The target is a bacterial protein containing a PadR transcription regulator N-terminal domain: MTRTRRPSPQTTTVLHALAAQPATWRYGYGLGLEVGLRAGTLYPILMRLCDRGLLEAVWEDGPPPGRPPRHLYRLTGDGLQLAAATPATAPAEAAPAPARRARLRGAW

The starting binder is a nanobody: QVQLQESGGGLVQPGGSLRLSCAASGFTFSSSAMYWVRQAPEKGLEWVSTITPDGSETYYKDSVKGRFTVSRDNAKNTLYLQMNSLKPEDAAQYYCATVILGPLNSLYRGQGTQVTVSS

In silico complex, binder last:
């Protein structure tokens, strides 16, 4: 069986952003800003990756007073395998400019 | 502009050892996580190993853990893979790779070096 499970371009971008700093736990909001995805697109990708065992999520430890804890994300070993085996995203025509006036808002 | 040049491949017998090198230029090597990936004939690209920018953490595919050791020398912009106890299933074209942070986040790899394990 050849490897045929190619992620979507948006999912590939998320995988590669996480793979750039594989030991660093990342907030979803910061990932969204980096990859140009709104929360409504980003968090379903993160949840699907977690459900597939490719991403792990933990609650941050010791959030500032008055702020609820947020999820932190990092690739698992299986996630690193998928990220490293997946080609880069398609050229600019496959990554339409996100609404640059719309800023991503922090969410879980 | 990113340039990755692998070397050190060759023909070995099962149980033998090889050390691969990857010379890097055109980016800030010391700020980039580095990857070893491989491709056998008629197979997809397979992840082998990852090392953090400062070299403090390493990760391995289960089938190579204990046999392969990834390392880096940030002063020389060079990535290494020490491969011991080589098996026929390790035969492949080996590539070093990195992800360059930016608007498009892309995985870059070199042209590869061939590892052949003859039984």
């Amino acid at each position: 069986m050849t490897r045929t499970r190619r992620p979507s371009p948006q999912t590939t971008t998320v995988l590669h952003a996480l793979a750039a700093q594989p030991a660093t736990w990342r907030y979803g909001y910061g990932l969204g800003l980096e990859v140009g995805l709104r929360a409504g697109t980003l968090y379903p990708i993160l949840m699907r990756l977690c459900d597939r065992g490719l991403l792990e999520a933990v609650w941050e430890d010791g959030p500032p007073p008055g702020r609820p804890p947020r999820h932190l994300y990092r690739l698992t070993g299986d996630g690193l395998q998928l990220a490293a085996a997946t080609p880069a995203t398609a050229p600019a025509e496959a990554a339409p400019a996100p609404a640059r006036r719309a800023r991503l808002r922090g969410a879980w | 502009q990113v340039q990755l040049q692998e070397s050190g491949g060759g023909l070995v017998q099962p149980g033998g050892s090889l050390r691969l090198s990857c010379a890097a230029s055109g980016f800030t090597f010391s700020s980039s996580a580095m990857y070893w990936v491989r491709q056998a004939p008629e197979k997809g690209l397979e992840w082998v190993s990852t090392i953090t920018p400062d070299g403090s953490e390493t990760y391995y595919k289960d089938s190579v853990k204990g046999r392969f050791t990834v390392s880096r020398d940030n002063a020389k912009n060079t990535l290494y893979l020490q491969m011991n106890s080589l098996k026929p299933e390790d035969a492949a074209q080996y590539y070093c790779a990195t992800v360059i942070l930016g608007p498009l986040n892309s995985l870059y790899r070199g042209q590869g070096t061939q590892v052949t394990v003859s039984s």

The site is largely helical, taking in target residues from Thr13 to Ala20 and from Gly77 to Ala85, along with the loop residues Pro22, Ala23 and Ala88. Numbering runs sequentially along each chain and follows no antibody scheme. All structures and outcomes here are computed predictions, untested by experiment. Each variant is made from the parent, the best design so far, and compared with it.

What does p.Ser106Thr, an extra methyl group in the binder's CDR3, do?

Prediction: The change is expected to hurt. Ser106 only grazes target Ala88, and the variant cannot be placed reliably on the target, so contacts offer no explanation.

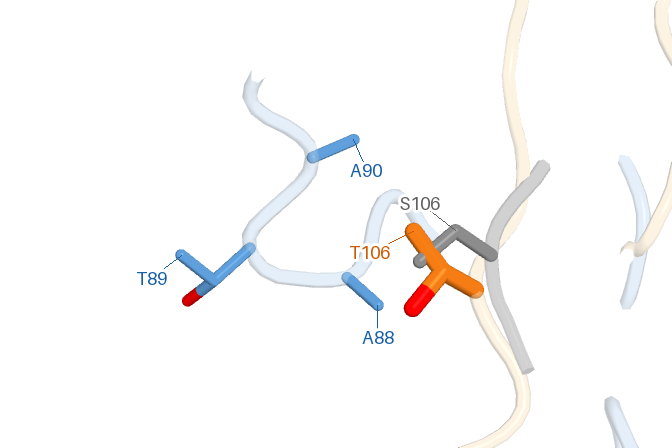
The p.Ser106Thr change, with the old side chain gray, the new one orange, and target Ala88, Thr89 and Ala90 blue. Throughout, dashed lines are the polar contacts of just the one model drawn; the discussion ignores those that don't recur across predictions.

How does a long, positively charged side chain fare there, in p.Ser106Arg?

Prediction: Predicted affinity decreases. Serine's light touch on target Ala88 again gives way to an uncertain pose, and the cause stays open.

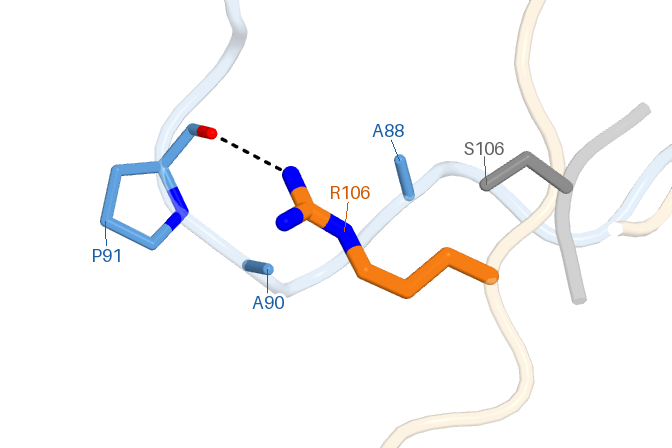
The p.Ser106Arg change with target Ala88, Ala90 and Pro91.

What if CDR1 gains a hydroxyl through p.Ala33Ser?

Prediction: This is expected to hurt. Ala33 rests against target Pro22, while the variant has no dependable pose. A polar group may suit that nonpolar ring less well.

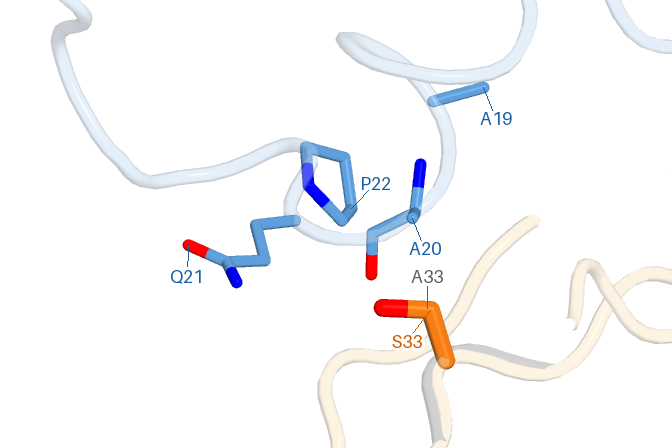
The p.Ala33Ser variant laid onto the parent's pose, with target Ala19 through Pro22.

And if CDR2 loses a hydroxyl through p.Tyr59Phe?

Prediction: Predicted affinity increases greatly, and this variant becomes the parent. Tyr59 lies against target Leu80; Phe59 keeps that contact and adds target Pro22 and Ala23. A plain aromatic ring probably settles better into this nonpolar patch. Elsewhere, binder Ser106 gains a hydrogen bond to target His16.

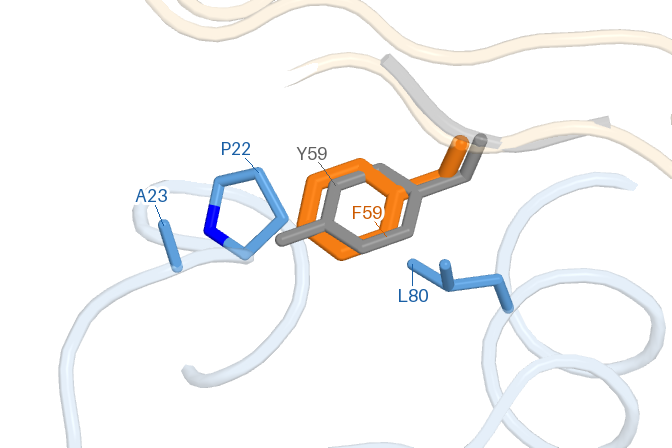
The p.Tyr59Phe change with target Pro22, Ala23 and Leu80.

What follows from removing a CDR1 side chain altogether, in p.Tyr35Gly?

Prediction: A large decrease in predicted affinity follows. Tyr35 hydrogen-bonds to the backbone of target Ala19 and presses against both Ala19 and Leu80. Glycine can supply neither the ring nor the hydroxyl, and no trustworthy pose emerges, suggesting that the tyrosine is an anchor.

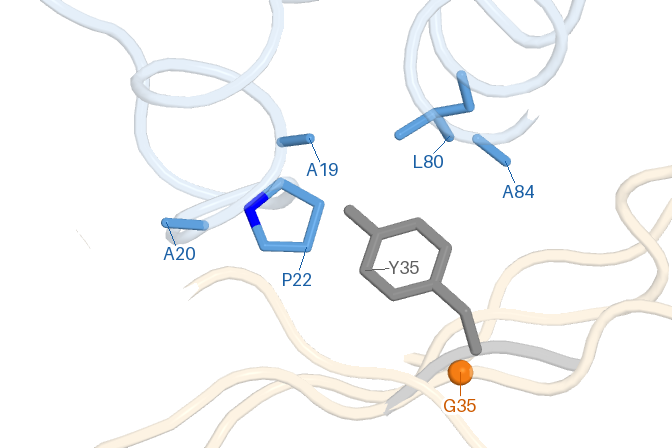
The p.Tyr35Gly change with target Ala19, Pro22, Leu80 and Ala84.

Suppose CDR2 takes a larger, greasier residue through p.Thr50Leu. What then?

Prediction: It is expected to hurt badly. Thr50 sits against target Pro22, whereas the leucine variant finds no convincing placement. Space may be limited here.

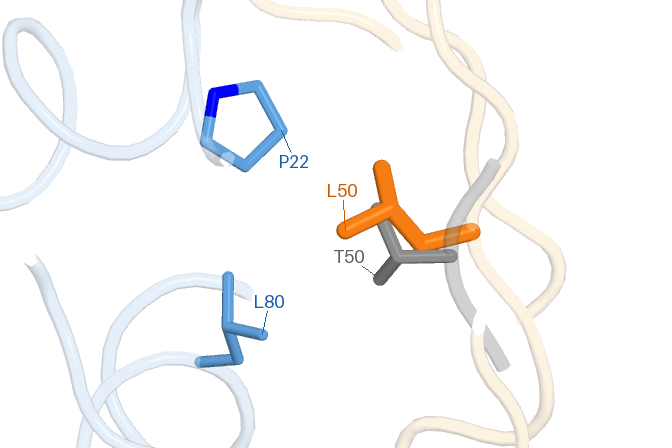
The p.Thr50Leu change with target Pro22 and Leu80.

What does an aromatic ring do in CDR3, with p.Leu107Phe?

Prediction: The change is expected to help, and it is carried forward. In the parent, Leu107 contacts target Pro87. Phe107 instead meets target His16, Ala19, Ala83 and Ala84, so the broad ring plausibly works by bridging the two helical stretches. The gain comes even though binder Leu101 loses contact with target Ala17.

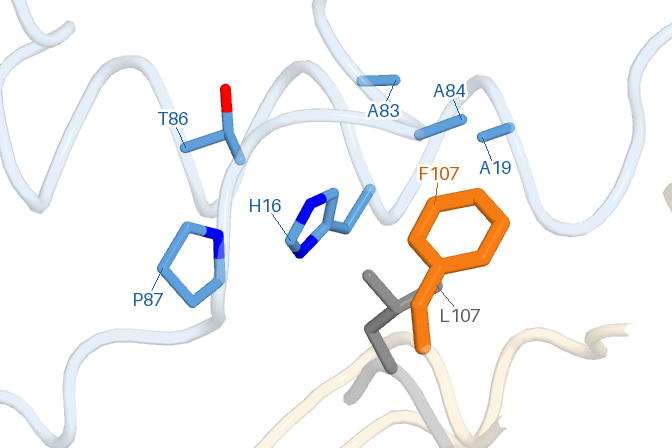
The p.Leu107Phe change with target His16, Ala19, Ala83, Ala84 and Pro87.

Next to that phenylalanine, how does the nonpolar p.Ser106Leu fare?

Prediction: Predicted affinity is about the same, so the parent stays. Ser106 just brushes target His16 and Ala88. Leucine makes fuller contact with Ala88 and the binder shifts, with no evident net benefit.

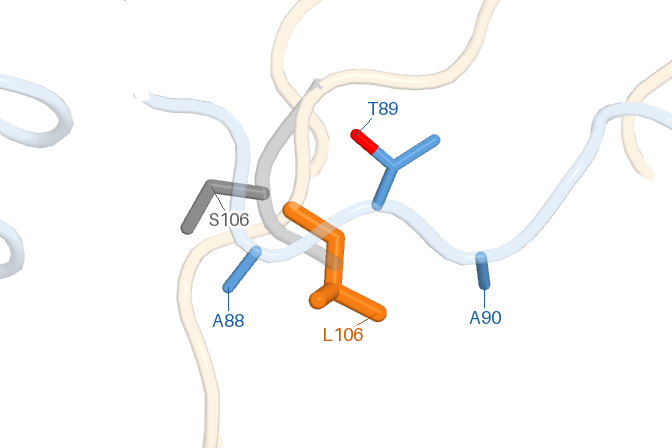
The p.Ser106Leu change, with the parent laid onto the new pose beside target Ala88, Thr89 and Ala90.

What about a ring that can hydrogen-bond, with p.Ser106His?

Prediction: Little difference is expected, and serine stays. Where serine makes only glancing contact, histidine lies against target Thr13, His16 and Ala88 and hydrogen-bonds to His16. Binder Leu104, however, loses target Ala90. Added contacts at one position need not improve the whole design.

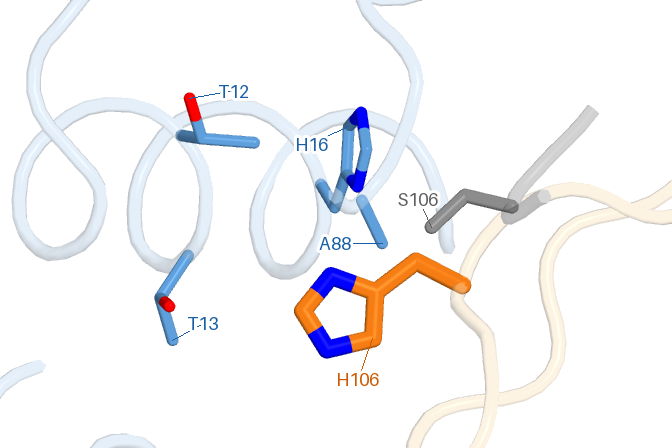
The p.Ser106His change with target Thr12, Thr13, His16 and Ala88.

What happens when p.Val99Leu lengthens a CDR3 side chain by one carbon?

Prediction: Predicted affinity decreases. Val99 fits against target Ala19 and Ala20, while leucine meets His16 and Ala20. The pose moves and binder Phe107 loses target Ala19, as though the longer side chain disturbs an already close fit.

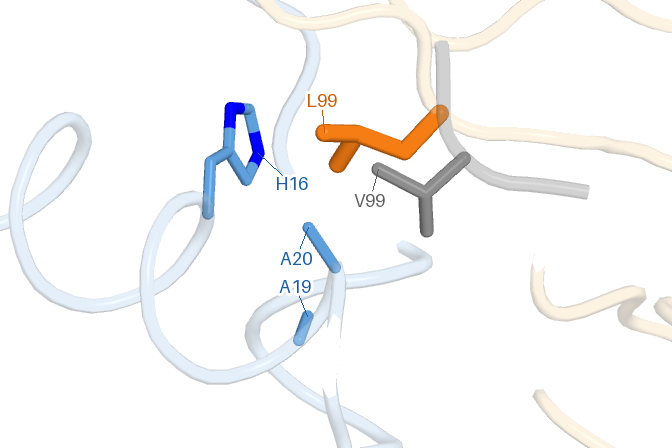
The p.Val99Leu change with target His16, Ala19 and Ala20.

How does CDR3 respond to the backbone constraint of p.Leu101Pro?

Prediction: Predicted affinity holds roughly level, and the change is not kept. In this parent Leu101 scarcely reaches target Glu34, and proline makes no lasting contact, so there may be little to lose. The binder shifts, and its Leu104 leaves target Ala90.

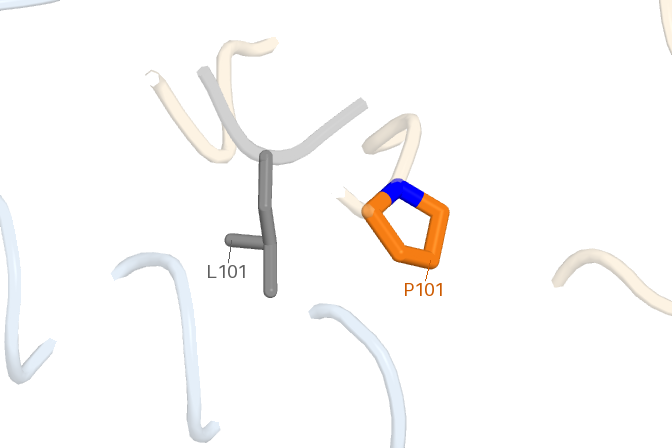
The p.Leu101Pro change, with the parent laid onto the new pose and no target residue near enough to draw.

And a proline farther along the same loop, p.Asn105Pro?

Prediction: Here predicted affinity increases, giving a new parent. Asn105 only skims target Ala88. Pro105 nestles against target Thr13, His16 and Ala17, and its backbone hydrogen-bonds to His16. The ring may both cover this helix and steady the loop. Meanwhile binder Leu104 trades target Ala90 for Ala88, and binder Phe59 loses target Pro22.

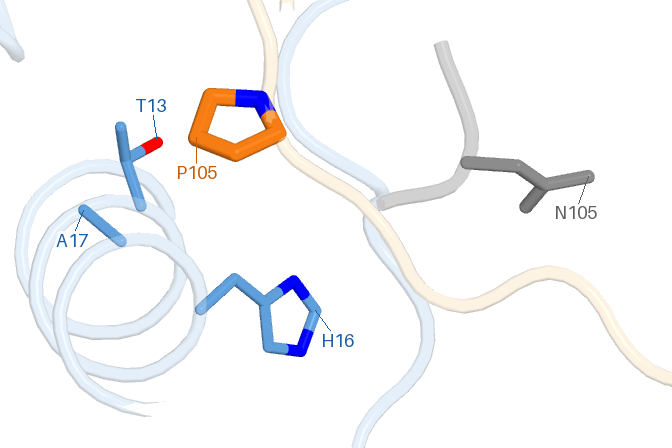
The p.Asn105Pro change, with the previous parent laid onto the new pose beside target Thr13, His16 and Ala17.

What does p.Phe107Tyr, a hydroxyl on the CDR3 aromatic ring, do?

Prediction: It is expected to hurt severely. Tyrosine keeps target His16 and Ala84, reaches Pro87 and hydrogen-bonds to the Ala84 backbone, but gives up Ala19 and Ala83. The pose shifts: binder Val99 trades target Ala19 for His16, binder Leu104 loses target Ala88, and binder Pro105 loses its hydrogen bond. Accommodating the hydroxyl seems to cost more than its bond returns.

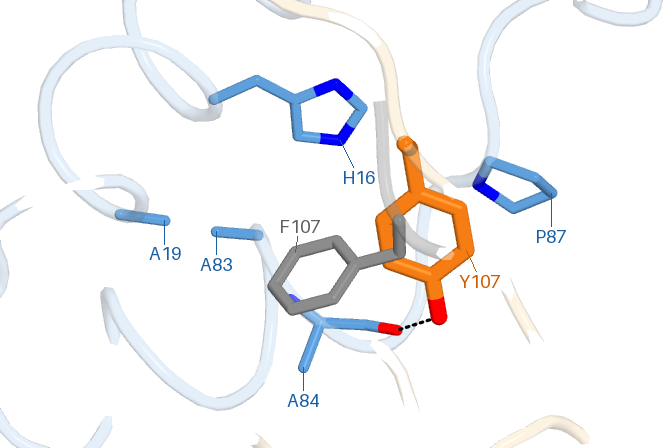
The p.Phe107Tyr change with target His16, Ala19, Ala83, Ala84 and Pro87.

Back in CDR2, how does the long, flexible side chain of p.Thr50Met fare?

Prediction: Predicted affinity decreases sharply. Methionine touches target Pro22 as threonine does, but binder Trp47 loses target Ala84 and binder Phe59 loses target Leu80. New hydrogen bonds, from the binder's Leu45 backbone to target Gln81 and from its Trp47 to the target's Gly77 backbone, do not compensate. The extra bulk probably disrupts neighboring packing.

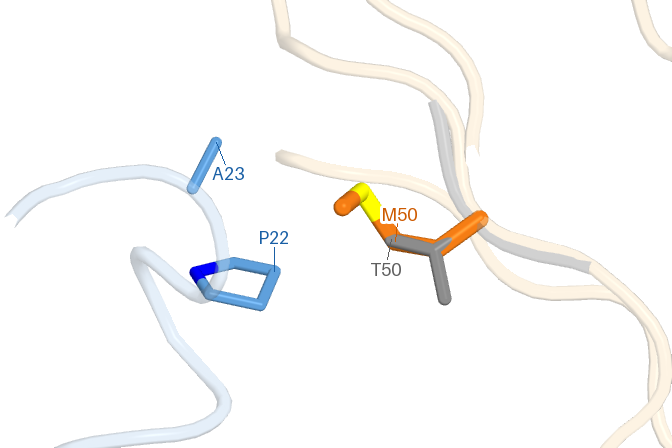
The p.Thr50Met change, with the parent laid onto the new pose beside target Pro22 and Ala23.

What if p.Leu101His puts a polar ring into CDR3?

Prediction: This change is expected to hurt. Leu101 now rests on target Ala20, whereas histidine lies against target Glu34, and binder Leu104 loses target Ala88. The lost nonpolar contacts may explain it; the proline tolerated here was tried in a parent where Leu101 was hardly engaged.

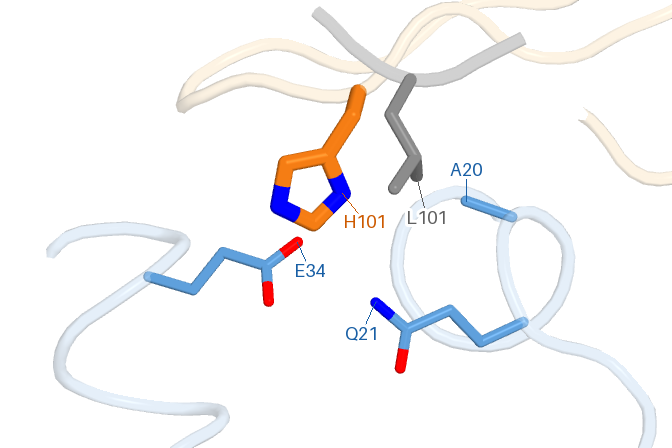
The p.Leu101His change with target Ala20, Gln21 and Glu34.

What comes of a broad aromatic side chain in CDR2, with p.Thr50Trp?

Prediction: The result is a steep decrease in predicted affinity. Tryptophan keeps target Pro22 and adds Ala23, but the binder moves. Its Trp47 loses target Gly77 and Ala84 and its Phe59 loses target Ala23, although its Leu45 backbone gains a hydrogen bond to target Gln81. Leucine, methionine and tryptophan together suggest little room beyond threonine.

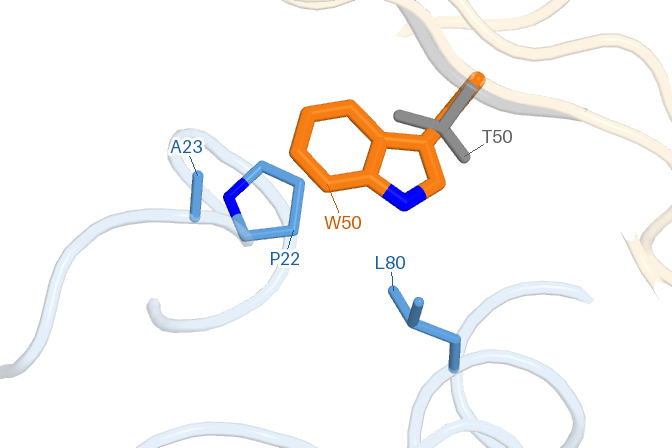
The p.Thr50Trp change, with the parent laid onto the new pose beside target Pro22, Ala23 and Leu80.

How does a flexible nonpolar chain compare with the CDR1 ring, in p.Tyr35Met?

Prediction: It is expected to hurt greatly. Tyrosine's hydrogen bond to target Ala19 and its packing against Ala19 and Leu80 vanish, and methionine finds no stable partner. In the shifted pose binder Val99 gains target His16, but binder Leu45, Leu104 and Phe107 lose target Ala85, Ala88 and Ala19, respectively. Neither methionine nor glycine separates the value of the ring from that of its hydroxyl.

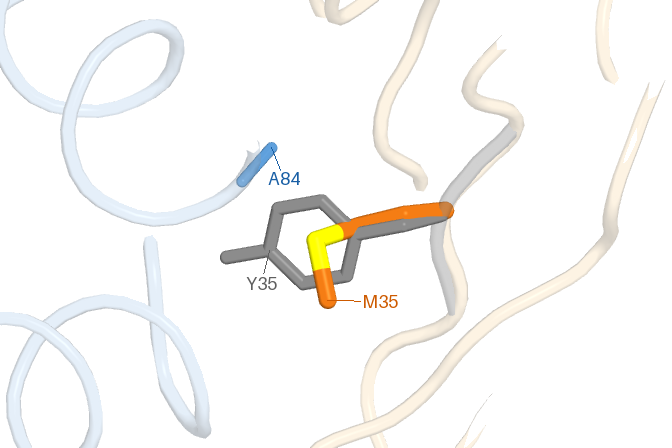
The p.Tyr35Met change, with the parent laid onto the new pose beside target Ala84.

The best design of the series is p.Tyr59Phe/p.Asn105Pro/p.Leu107Phe, with a confidently modelled interface and predicted affinity far above that of the start. Its sequence is: QVQLQESGGGLVQPGGSLRLSCAASGFTFSSSAMYWVRQAPEKGLEWVSTITPDGSETFYKDSVKGRFTVSRDNAKNTLYLQMNSLKPEDAAQYYCATVILGPLPSFYRGQGTQVTVSS

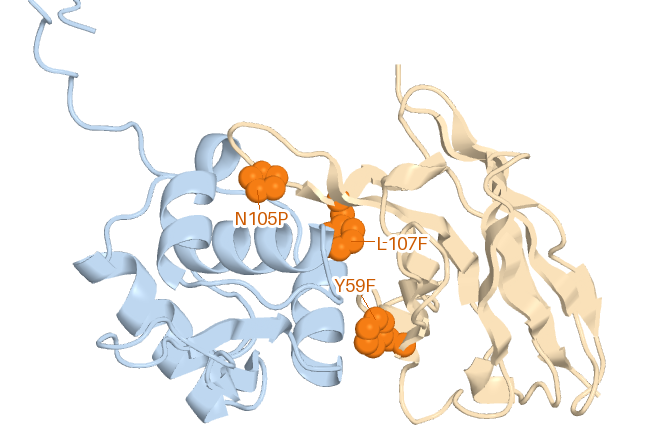
The whole final complex, with the target pale blue, the binder pale orange and the side chains that differ from the start as orange spheres.

So what does this target want from a binder? The predictions favor closely fitted nonpolar rings over its alanine-rich surface: binder Phe59 against target Ala23 and Leu80, binder Phe107 across target His16, Ala19, Ala83 and Ala84, and binder Pro105 on the helix around target His16. They also favor keeping binder Tyr35, with its hydrogen bond to the backbone of target Ala19. The binder's framework residues Leu45 and Trp47, its Leu104, and a salt bridge from its Glu57 to target Arg74 complete the modelled interface, though no variant tests them.

Between the rings, the predictions favor compact binder residues, Ala33 and Thr50 at target Pro22 and Val99 at target Ala19 and Ala20, with the binder's nonpolar Leu101 alongside. Nothing tried at binder position 106 improves on serine. They argue against extra bulk at 50 or 99, a hydroxyl at 33, 59 or 107, histidine at 101, and losing the tyrosine at 35. On this surface, a new hydrogen bond is not expected to make up for disturbed packing.